# Designing a minibinder for a phage head-tail adaptor

The target is a phage head-tail adaptor from Clostridium perfringens, and the binder is a helical miniprotein of 69 residues.

Target sequence: MKVDIGMLRDKCEVVREQITINELGFNEKEYITVCSPYCYREPIDSTAYFSANKSGTTLKYKYYIRRRELDESLFIRYKDKLYNIVHVTKDIRKPLMEILAEVRE

Starting binder sequence: NPIIEFTEEQIELGRQFGDALRRARGNPEAAREAEELADELFGIYIQLGEENDVPPYEVHIQLIERVQQ

Modelled complex:
């Protein structure tokens, strides 16, 4: 196992998008928590080395959480940032699943 | 942290893991057994940690303490 038990220290939220209509008649997006698993994350994109002086690359992370039913229609919220789920990898022989996510603000 | 109530089956898995680990030096069969038990326990720690809202490593510590009683 590449991820050990001591690495699962942080929590993230898996959230779903819900669209509501505000008092002015406009659509508003709301994010409802589905679950809050312990997670480990690692960056995939090395552009963090290039610092804030170079932009244009979307930060991507791989999240490791307990295996469960979820798909790319959901989002990850971590430390008040929202991430689009790009791809989900599951293996029935492993207790963790991998979620490729990219930050969206 | 909440005190986790382990099932007798989970406690027995913890005992079996400890026993296999102690025998593993120079014993390939015991080493393989310990690896398989560690994998099973890893899934249990993650599950119980989520259910009790504690880090999975805390579950591991509590099981070790429970087995030693």
């Amino acid at each position: 196992m590449k991820v050990d038990i001591g690495m699962l220290r942080d929590k993230c939220e898996v959230v779903r998008e819900q669209i509501t209509i505000n008092e002015l008649g406009f659509n508003e997006k709301e994010y409802i928590t589905v679950c809050s698993p312990y997670c480990y994350r690692e960056p995939i994109d090395s552009t963090a080395y290039f610092s804030a002086n170079k932009s244009g690359t979307t930060l991507k992370y791989k999240y490791y959480i307990r295996r469960r039913e979820l798909d790319e229609s959901l989002f990850i919220r971590y430390k008040d940032k929202l991430y689009n789920i790009v791809h989900v990898t599951k293996d029935i022989r492993k207790p963790l699943m991998e979620i490729l996510a990219e930050v969206r603000e | 942290n909440p005190i986790i109530e382990f099932t007798e089956e989970q406690i027995e898995l913890g005992r079996q893991f400890g026993d296999a680990l102690r025998r593993a030096r120079g014993n390939p069969e015991a080493a393989r057994e310990a690896e398989e038990l560690a994998d099973e326990l890893f899934g249990i720690y993650i599950q119980l940690g989520e259910e009790n809202d504690v880090p999975p490593y805390e579950v591991h510590i509590q099981l070790i303490e429970r087995v030693q009683q």

The site combines a largely nonpolar surface, formed by target Ile5, Leu8, Pro37, Tyr38, Pro95 and Leu96, with positively charged side chains, including target Lys11, Arg66 and Arg68. The starting binder meets it with helix 2 (Phe42, Tyr45, Ile46, Gln47 and Glu50), the following loop (Asp53 and Pro55) and the beginning of helix 3 (Pro56).

All structures and binding effects described here come from computation, not from measurement. Each candidate is made from the best design so far, called the reference, and is compared with it. Substitutions are always in the binder, and target residues are labelled as such.

1. Asp39Met and Glu50Asp alter helix 2. Asp39 has no steady partner, whereas Glu50 rests on target Pro37 and forms a salt bridge with target Arg68. Predicted affinity decreases sharply, and the binder cannot be placed with confidence. The shorter aspartate may fail to reach the arginine, although removing the charge at position 39 could also matter beside so basic a site.

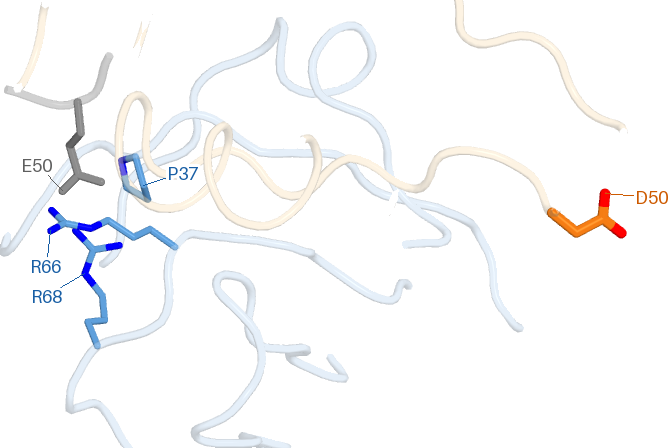
Glu50Asp is overlaid on the earlier pose, with the old side chain in gray, the new one in orange, and target Pro37, Arg66 and Arg68 in blue. Throughout, dashed lines are the polar contacts of just the one model drawn; the text follows the consensus of the predictions, so the two can differ.

2. Ile46Leu is paired with Tyr57Ala. Ile46 lies against target Leu8, Arg66, Pro95 and Leu96, while Tyr57, in helix 3, only grazes target Ile5 and Gly6. The modelled interface improves, and this candidate becomes the reference. Leu46 keeps the same partners except target Leu8, and Ala57 remains peripheral. Glu50 gains contact with target Ser36 and a salt bridge to target Arg66, Asp53 adds a hydrogen bond to target Tyr38, and Phe42 leaves target Asp4. Either substitution may let the polar groups settle more closely.

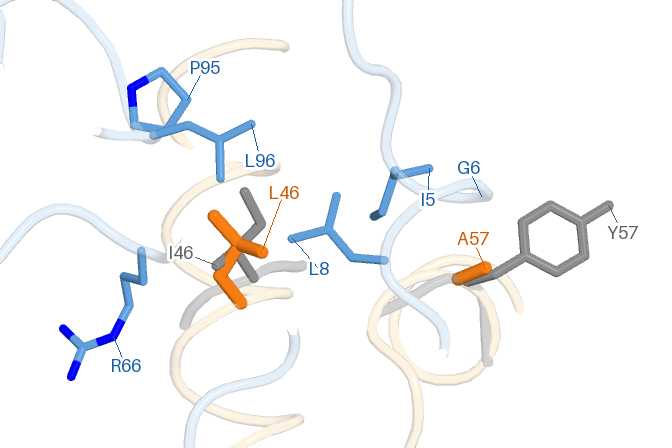
Ile46Leu and Tyr57Ala are shown with target Ile5, Gly6, Leu8, Arg66, Pro95 and Leu96.

3. Phe42Leu and Pro55Leu replace an aromatic ring lying on target Ile5, Pro95 and Leu96 and a loop proline lying on target Tyr38. The pair is computed to be strongly unfavorable. The binder shifts, and although Leu55 adds contact with target Arg9, Leu42 misses target Leu96, Leu46 loses target Pro95, and Asp53 no longer hydrogen-bonds to target Tyr38. The breadth of phenylalanine, the rigidity of proline, or both may help keep the surfaces aligned.

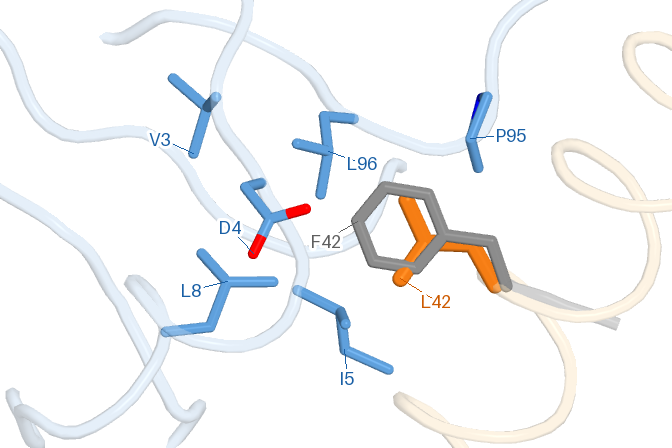
Phe42Leu appears among target Val3, Asp4, Ile5, Leu8, Pro95 and Leu96.

4. Leu46Ile restores the original residue facing target Arg66, Pro95 and Leu96, and Asp53Asn neutralizes the loop acid that bonds to target Lys11 and Tyr38. By the model, this candidate is much less likely to bind. Ile46 regains target Leu8 but loses target Pro95, and Glu50 leaves target Ser36. Asn53 retains the backbone bond to target Tyr38 but offers target Lys11 only a hydrogen bond. The lost salt bridge and the altered packing are both plausible causes.

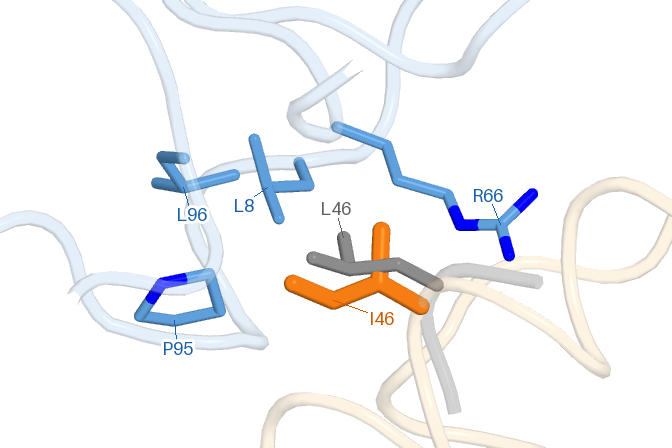
Leu46Ile is shown beside target Leu8, Arg66, Pro95 and Leu96.

5. Leu46Ser now accompanies Asp53Asn, again changing the residues that meet target Arg66, Pro95 and Leu96 and target Lys11 and Tyr38, respectively. The modelled interface deteriorates severely, leaving no reliable arrangement of the chains. Small, polar serine probably cannot fill the space that leucine occupies, which would compound any cost of neutralizing Asp53.

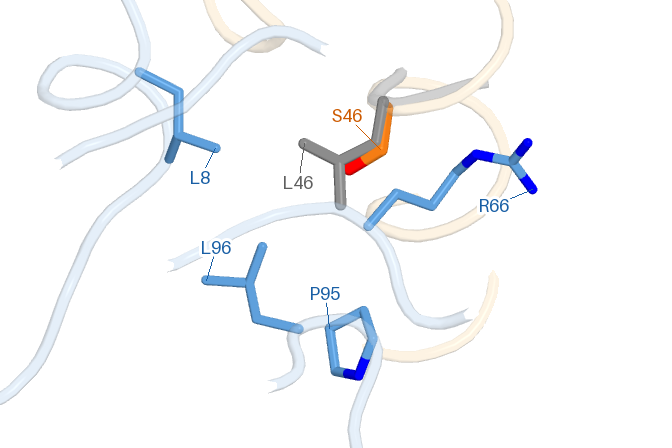
Leu46Ser is overlaid on the earlier pose near target Leu8, Arg66, Pro95 and Leu96.

6. Glu50Trp is combined with Val54Trp. Glu50 touches target Ser36 and Pro37 and pairs with target Arg66 and Arg68, while Val54, in the loop, makes a backbone hydrogen bond to target Tyr38. The combination is predicted to be highly damaging, and no dependable complex emerges. Tryptophan cannot form salt bridges, and its large ring may crowd either position.

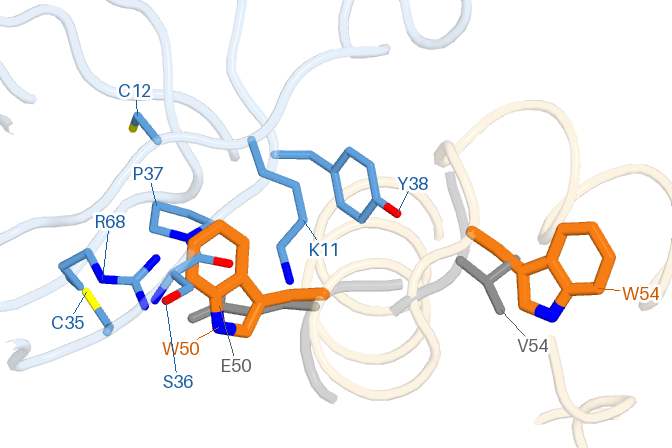
Glu50Trp and Val54Trp are superimposed on the earlier pose, with target residues including Lys11, Ser36, Pro37, Tyr38 and Arg68.

7. Asp53Pro and Pro56Ile change the acid bonded to target Lys11 and Tyr38 and the proline seated on target Ile5 and Tyr38. There is a large decrease in predicted affinity, and the binder's position becomes uncertain. Besides removing a charge, adding proline at one position and taking it from another may reshape the turn into helix 3.

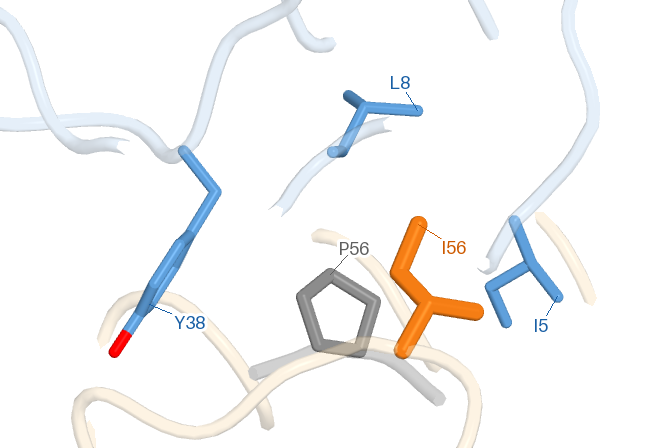
Pro56Ile is laid over the earlier pose beside target Ile5, Leu8 and Tyr38.

8. Glu50Gln puts an amide in place of the acid paired with target Arg66 and Arg68, and Ala57Val enlarges a residue that brushes target Ile5 and Gly6. The result is computed to be very unfavorable, with no trustworthy binding geometry. Glutamine is about as long as glutamate, which suggests that the charge itself matters, though the branched valine could also disturb helix 3.

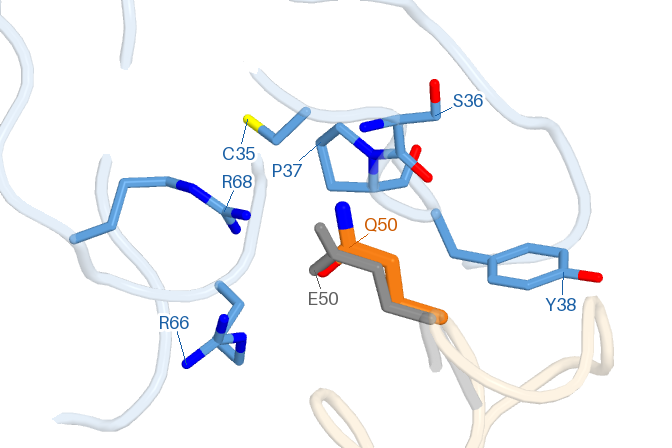
Glu50Gln is overlaid on the earlier pose with target Cys35 through Tyr38, Arg66 and Arg68.

9. Pro55Arg and Ala57Tyr replace the proline on target Tyr38 and return tyrosine to the position near target Ile5 and Gly6. Binding becomes far less likely, by the model. The complex is too uncertain for contacts to explain why. A looser loop or renewed bulk at position 57 could be responsible.

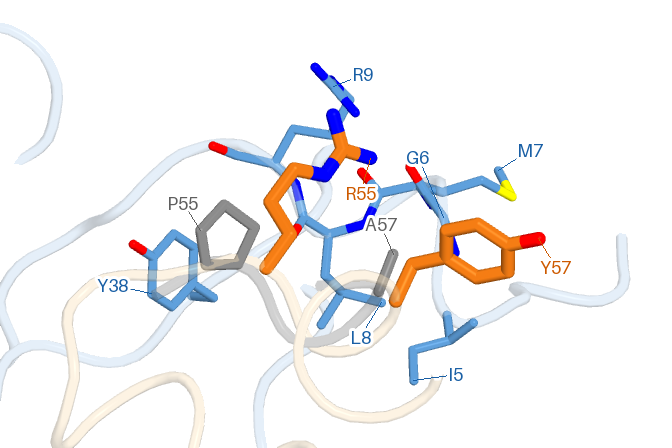
Pro55Arg and Ala57Tyr are superimposed on the earlier pose near target Ile5 through Arg9 and Tyr38.

10. Gly49Ser and Glu50Arg affect neighbors in helix 2. Gly49 lightly touches target Tyr38, and Glu50 pairs with target Arg66 and Arg68. Predicted affinity decreases steeply, and the model settles on no convincing placement. The charge reversal probably brings repulsion from the target arginines, and there may be little room for a side chain at position 49.

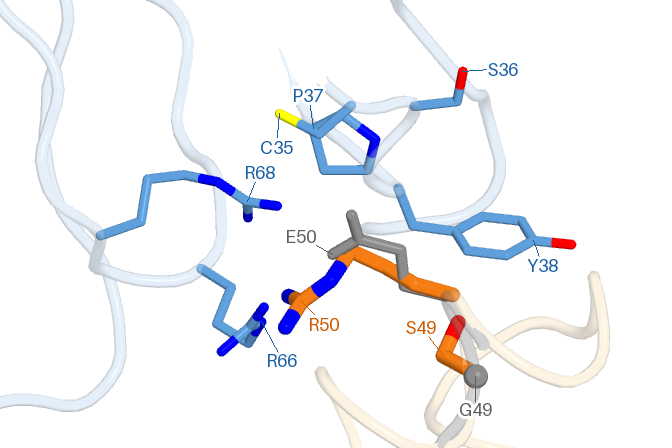
Gly49Ser and Glu50Arg are laid over the earlier pose with target Cys35 through Tyr38, Arg66 and Arg68.

11. Leu46Val and Asp53Thr introduce side chains that branch close to the backbone. Leu46 contacts target Arg66, Pro95 and Leu96, and Asp53 bonds to target Lys11 and Tyr38. The modelled interface deteriorates markedly. Val46 reaches only target Arg66, Thr53 keeps only the backbone bond to target Tyr38, and Glu50 loses target Ser36. Renewed contact between Phe42 and target Asp4 apparently cannot offset the missing packing and salt bridge.

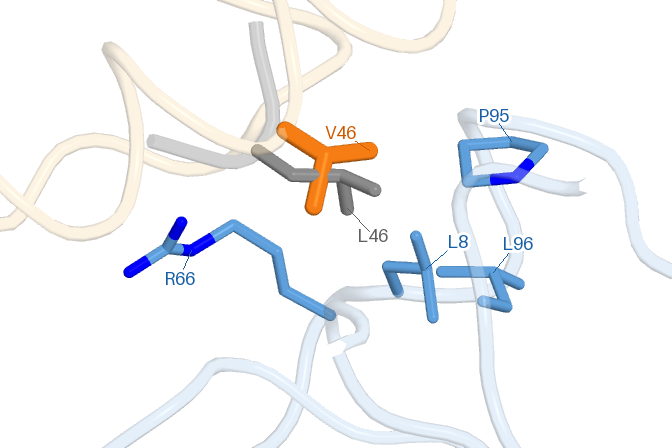
Leu46Val appears with target Leu8, Arg66, Pro95 and Leu96.

12. Gln47Trp and Pro56Met replace a glutamine lying along target Arg66 and the proline on target Ile5 and Tyr38. Together they are predicted to be severely damaging, and no contacts can be assigned reliably. Tryptophan may be too bulky here, or flexible methionine may not preserve the shape of the start of helix 3.

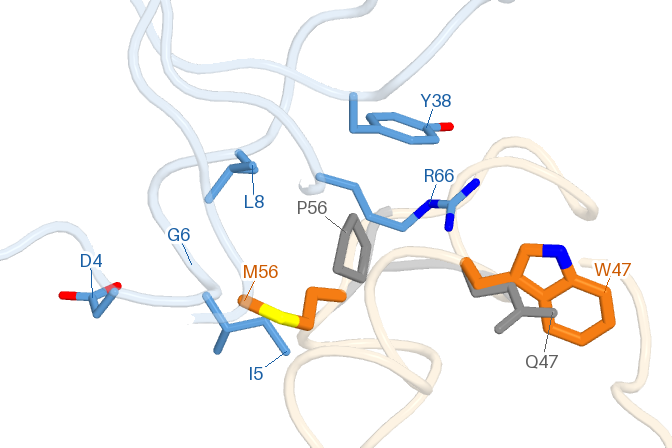
Gln47Trp and Pro56Met are overlaid on the earlier pose, with target residues including Ile5, Leu8, Tyr38 and Arg66.

13. Gly49Asn is paired with Asp53Leu. Gly49 skims target Tyr38, while Asp53 hydrogen-bonds to that residue and pairs with target Lys11. The model finds this candidate much less likely to bind and gives it no secure orientation. Leucine would deprive the lysine of its acidic partner, and asparagine may crowd the tyrosine.

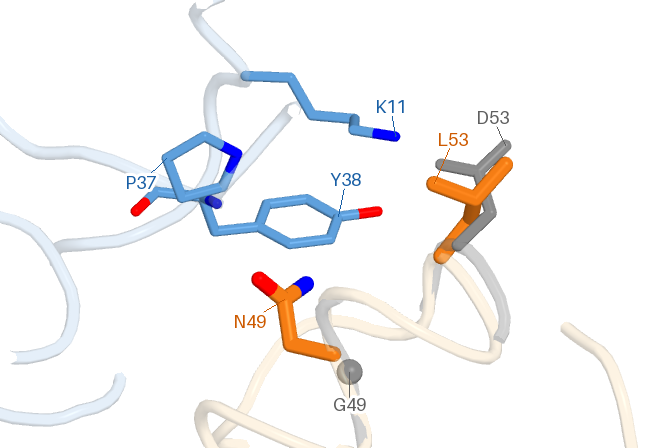
Gly49Asn and Asp53Leu are superimposed on the earlier pose beside target Lys11, Pro37 and Tyr38.

14. Val54Phe and Pro56Trp place aromatic rings around the junction of the loop and helix 3. Val54 bonds through the backbone to target Tyr38, and Pro56 fits against target Ile5 and Tyr38. The change is computed to be highly unfavorable. The binder adopts a different pose, in which neither new residue keeps steady contact with the target. The original fit probably cannot accommodate so much bulk.

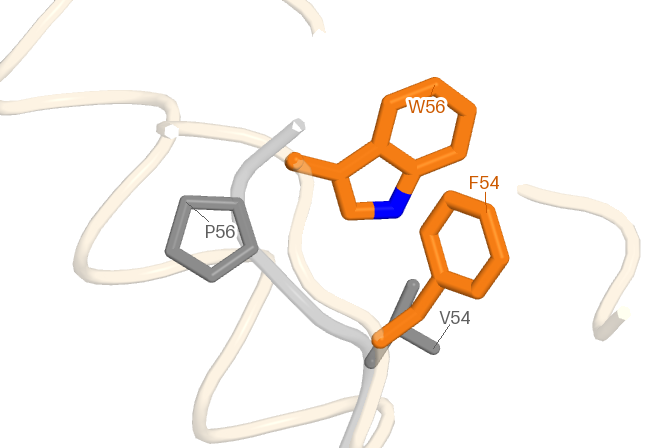
Val54Phe and Pro56Trp are shown with the old binder laid onto the new pose and no target residue near enough to draw.

15. Phe17His, in helix 1, and Ala38Gly, in helix 2, alter binder residues that have no persistent contact with the target. Predicted affinity increases, and both substitutions pass into the reference. Neither new residue engages the target, but binder Asp39 now rests on target Pro95. A small adjustment in helix packing is possible, although the contacts do not establish the cause.

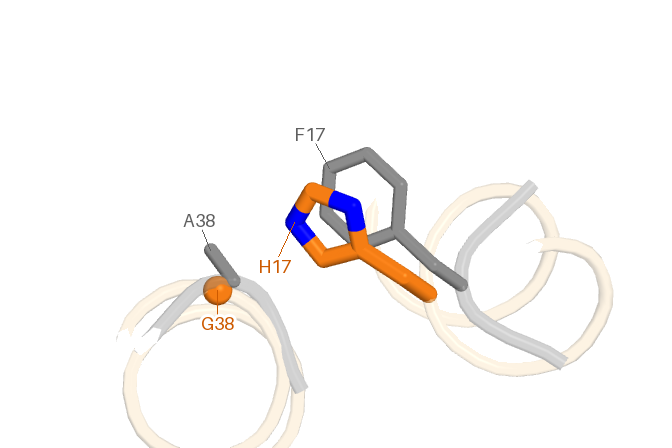
Phe17His and Ala38Gly are shown with no target residue close enough to include.

16. Val54Phe and Pro55Ile change adjacent loop residues that meet target Tyr38, the first by a backbone hydrogen bond and the second by packing. The modelled interface deteriorates greatly, and the binder has no well-defined position. These larger hydrophobic residues may distort the loop. Val54Phe also occurs in candidate 14, but neither case isolates its effect.

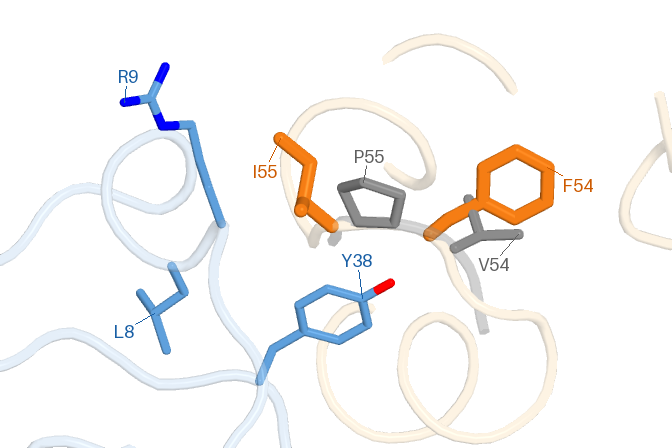
Val54Phe and Pro55Ile are laid over the earlier pose near target Leu8, Arg9 and Tyr38.

17. Gly43Tyr is combined with Pro55Arg. Gly43, in helix 2, scarcely reaches target Arg66 and Pro95, and Pro55 rests on target Tyr38. The pair is predicted to be advantageous, and this candidate becomes the reference. Tyr43 lies against target Arg66, Arg67 and Pro95, hydrogen-bonding to target Arg66 and the backbone of target Arg67. Arg55 contacts target Arg9 and Tyr38, with a backbone hydrogen bond to the latter. It also bonds to the backbone of target Arg9, despite the nearby like charge. Because Pro55Arg is also part of the unfavorable candidate 9, tyrosine filling an empty space is an attractive explanation, but the two contributions cannot be separated.

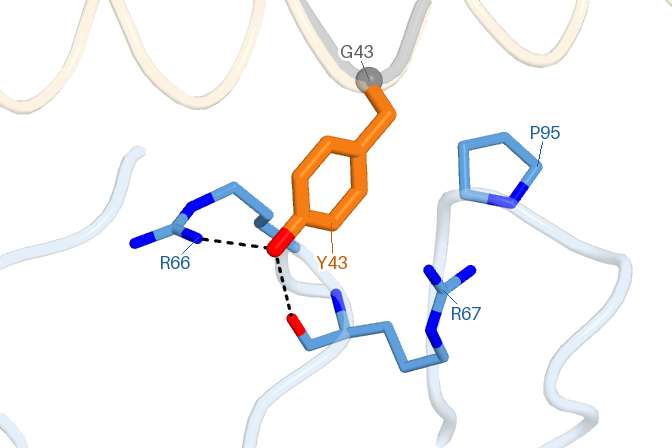
Gly43Tyr is shown with target Arg66, Arg67 and Pro95.

Candidate 17 is the best design overall, carrying Phe17His, Ala38Gly, Gly43Tyr, Ile46Leu, Pro55Arg and Tyr57Ala. Its interface is predicted with confidence, and by the model it is far more likely to bind than the starting design.

Final binder sequence: NPIIEFTEEQIELGRQHGDALRRARGNPEAAREAEELGDELFYIYLQLGEENDVRPAEVHIQLIERVQQ

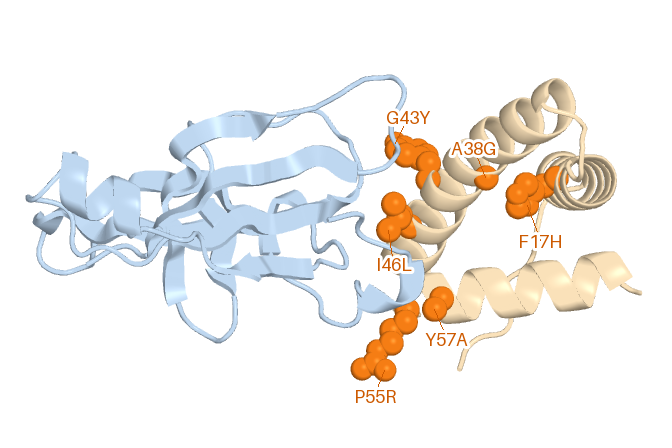
The whole final complex shows the target in pale blue and the binder in pale orange, with side chains that differ from the start as orange spheres.

Since the substitutions come in pairs, preferences at single positions remain inferences. The predictions favor a hydrophobic face on helix 2, with Phe42 spanning target Ile5, Leu8, Pro95 and Leu96, Tyr45 covering target Ile5, and Leu46 meeting target Arg66, Pro95 and Leu96. Beside them, Tyr43 supplies both a ring and hydrogen bonds to the region around target Arg66 and Arg67.

The predictions also favor acids opposite the target's basic residues: Glu50 for target Arg66 and Arg68, Asp53 for target Lys11 and, in the final model, Asp39 for target Lys94. The loop at positions 53 to 55 holds target Tyr38 through backbone hydrogen bonds, followed by a compact Pro56 and a small residue at 57. By the model, the changes to avoid are smaller side chains at 42 or 46, a shorter acid at 50, loss of negative charge at 50 or 53, and added bulk at 47, 49, 54, 56 or 57.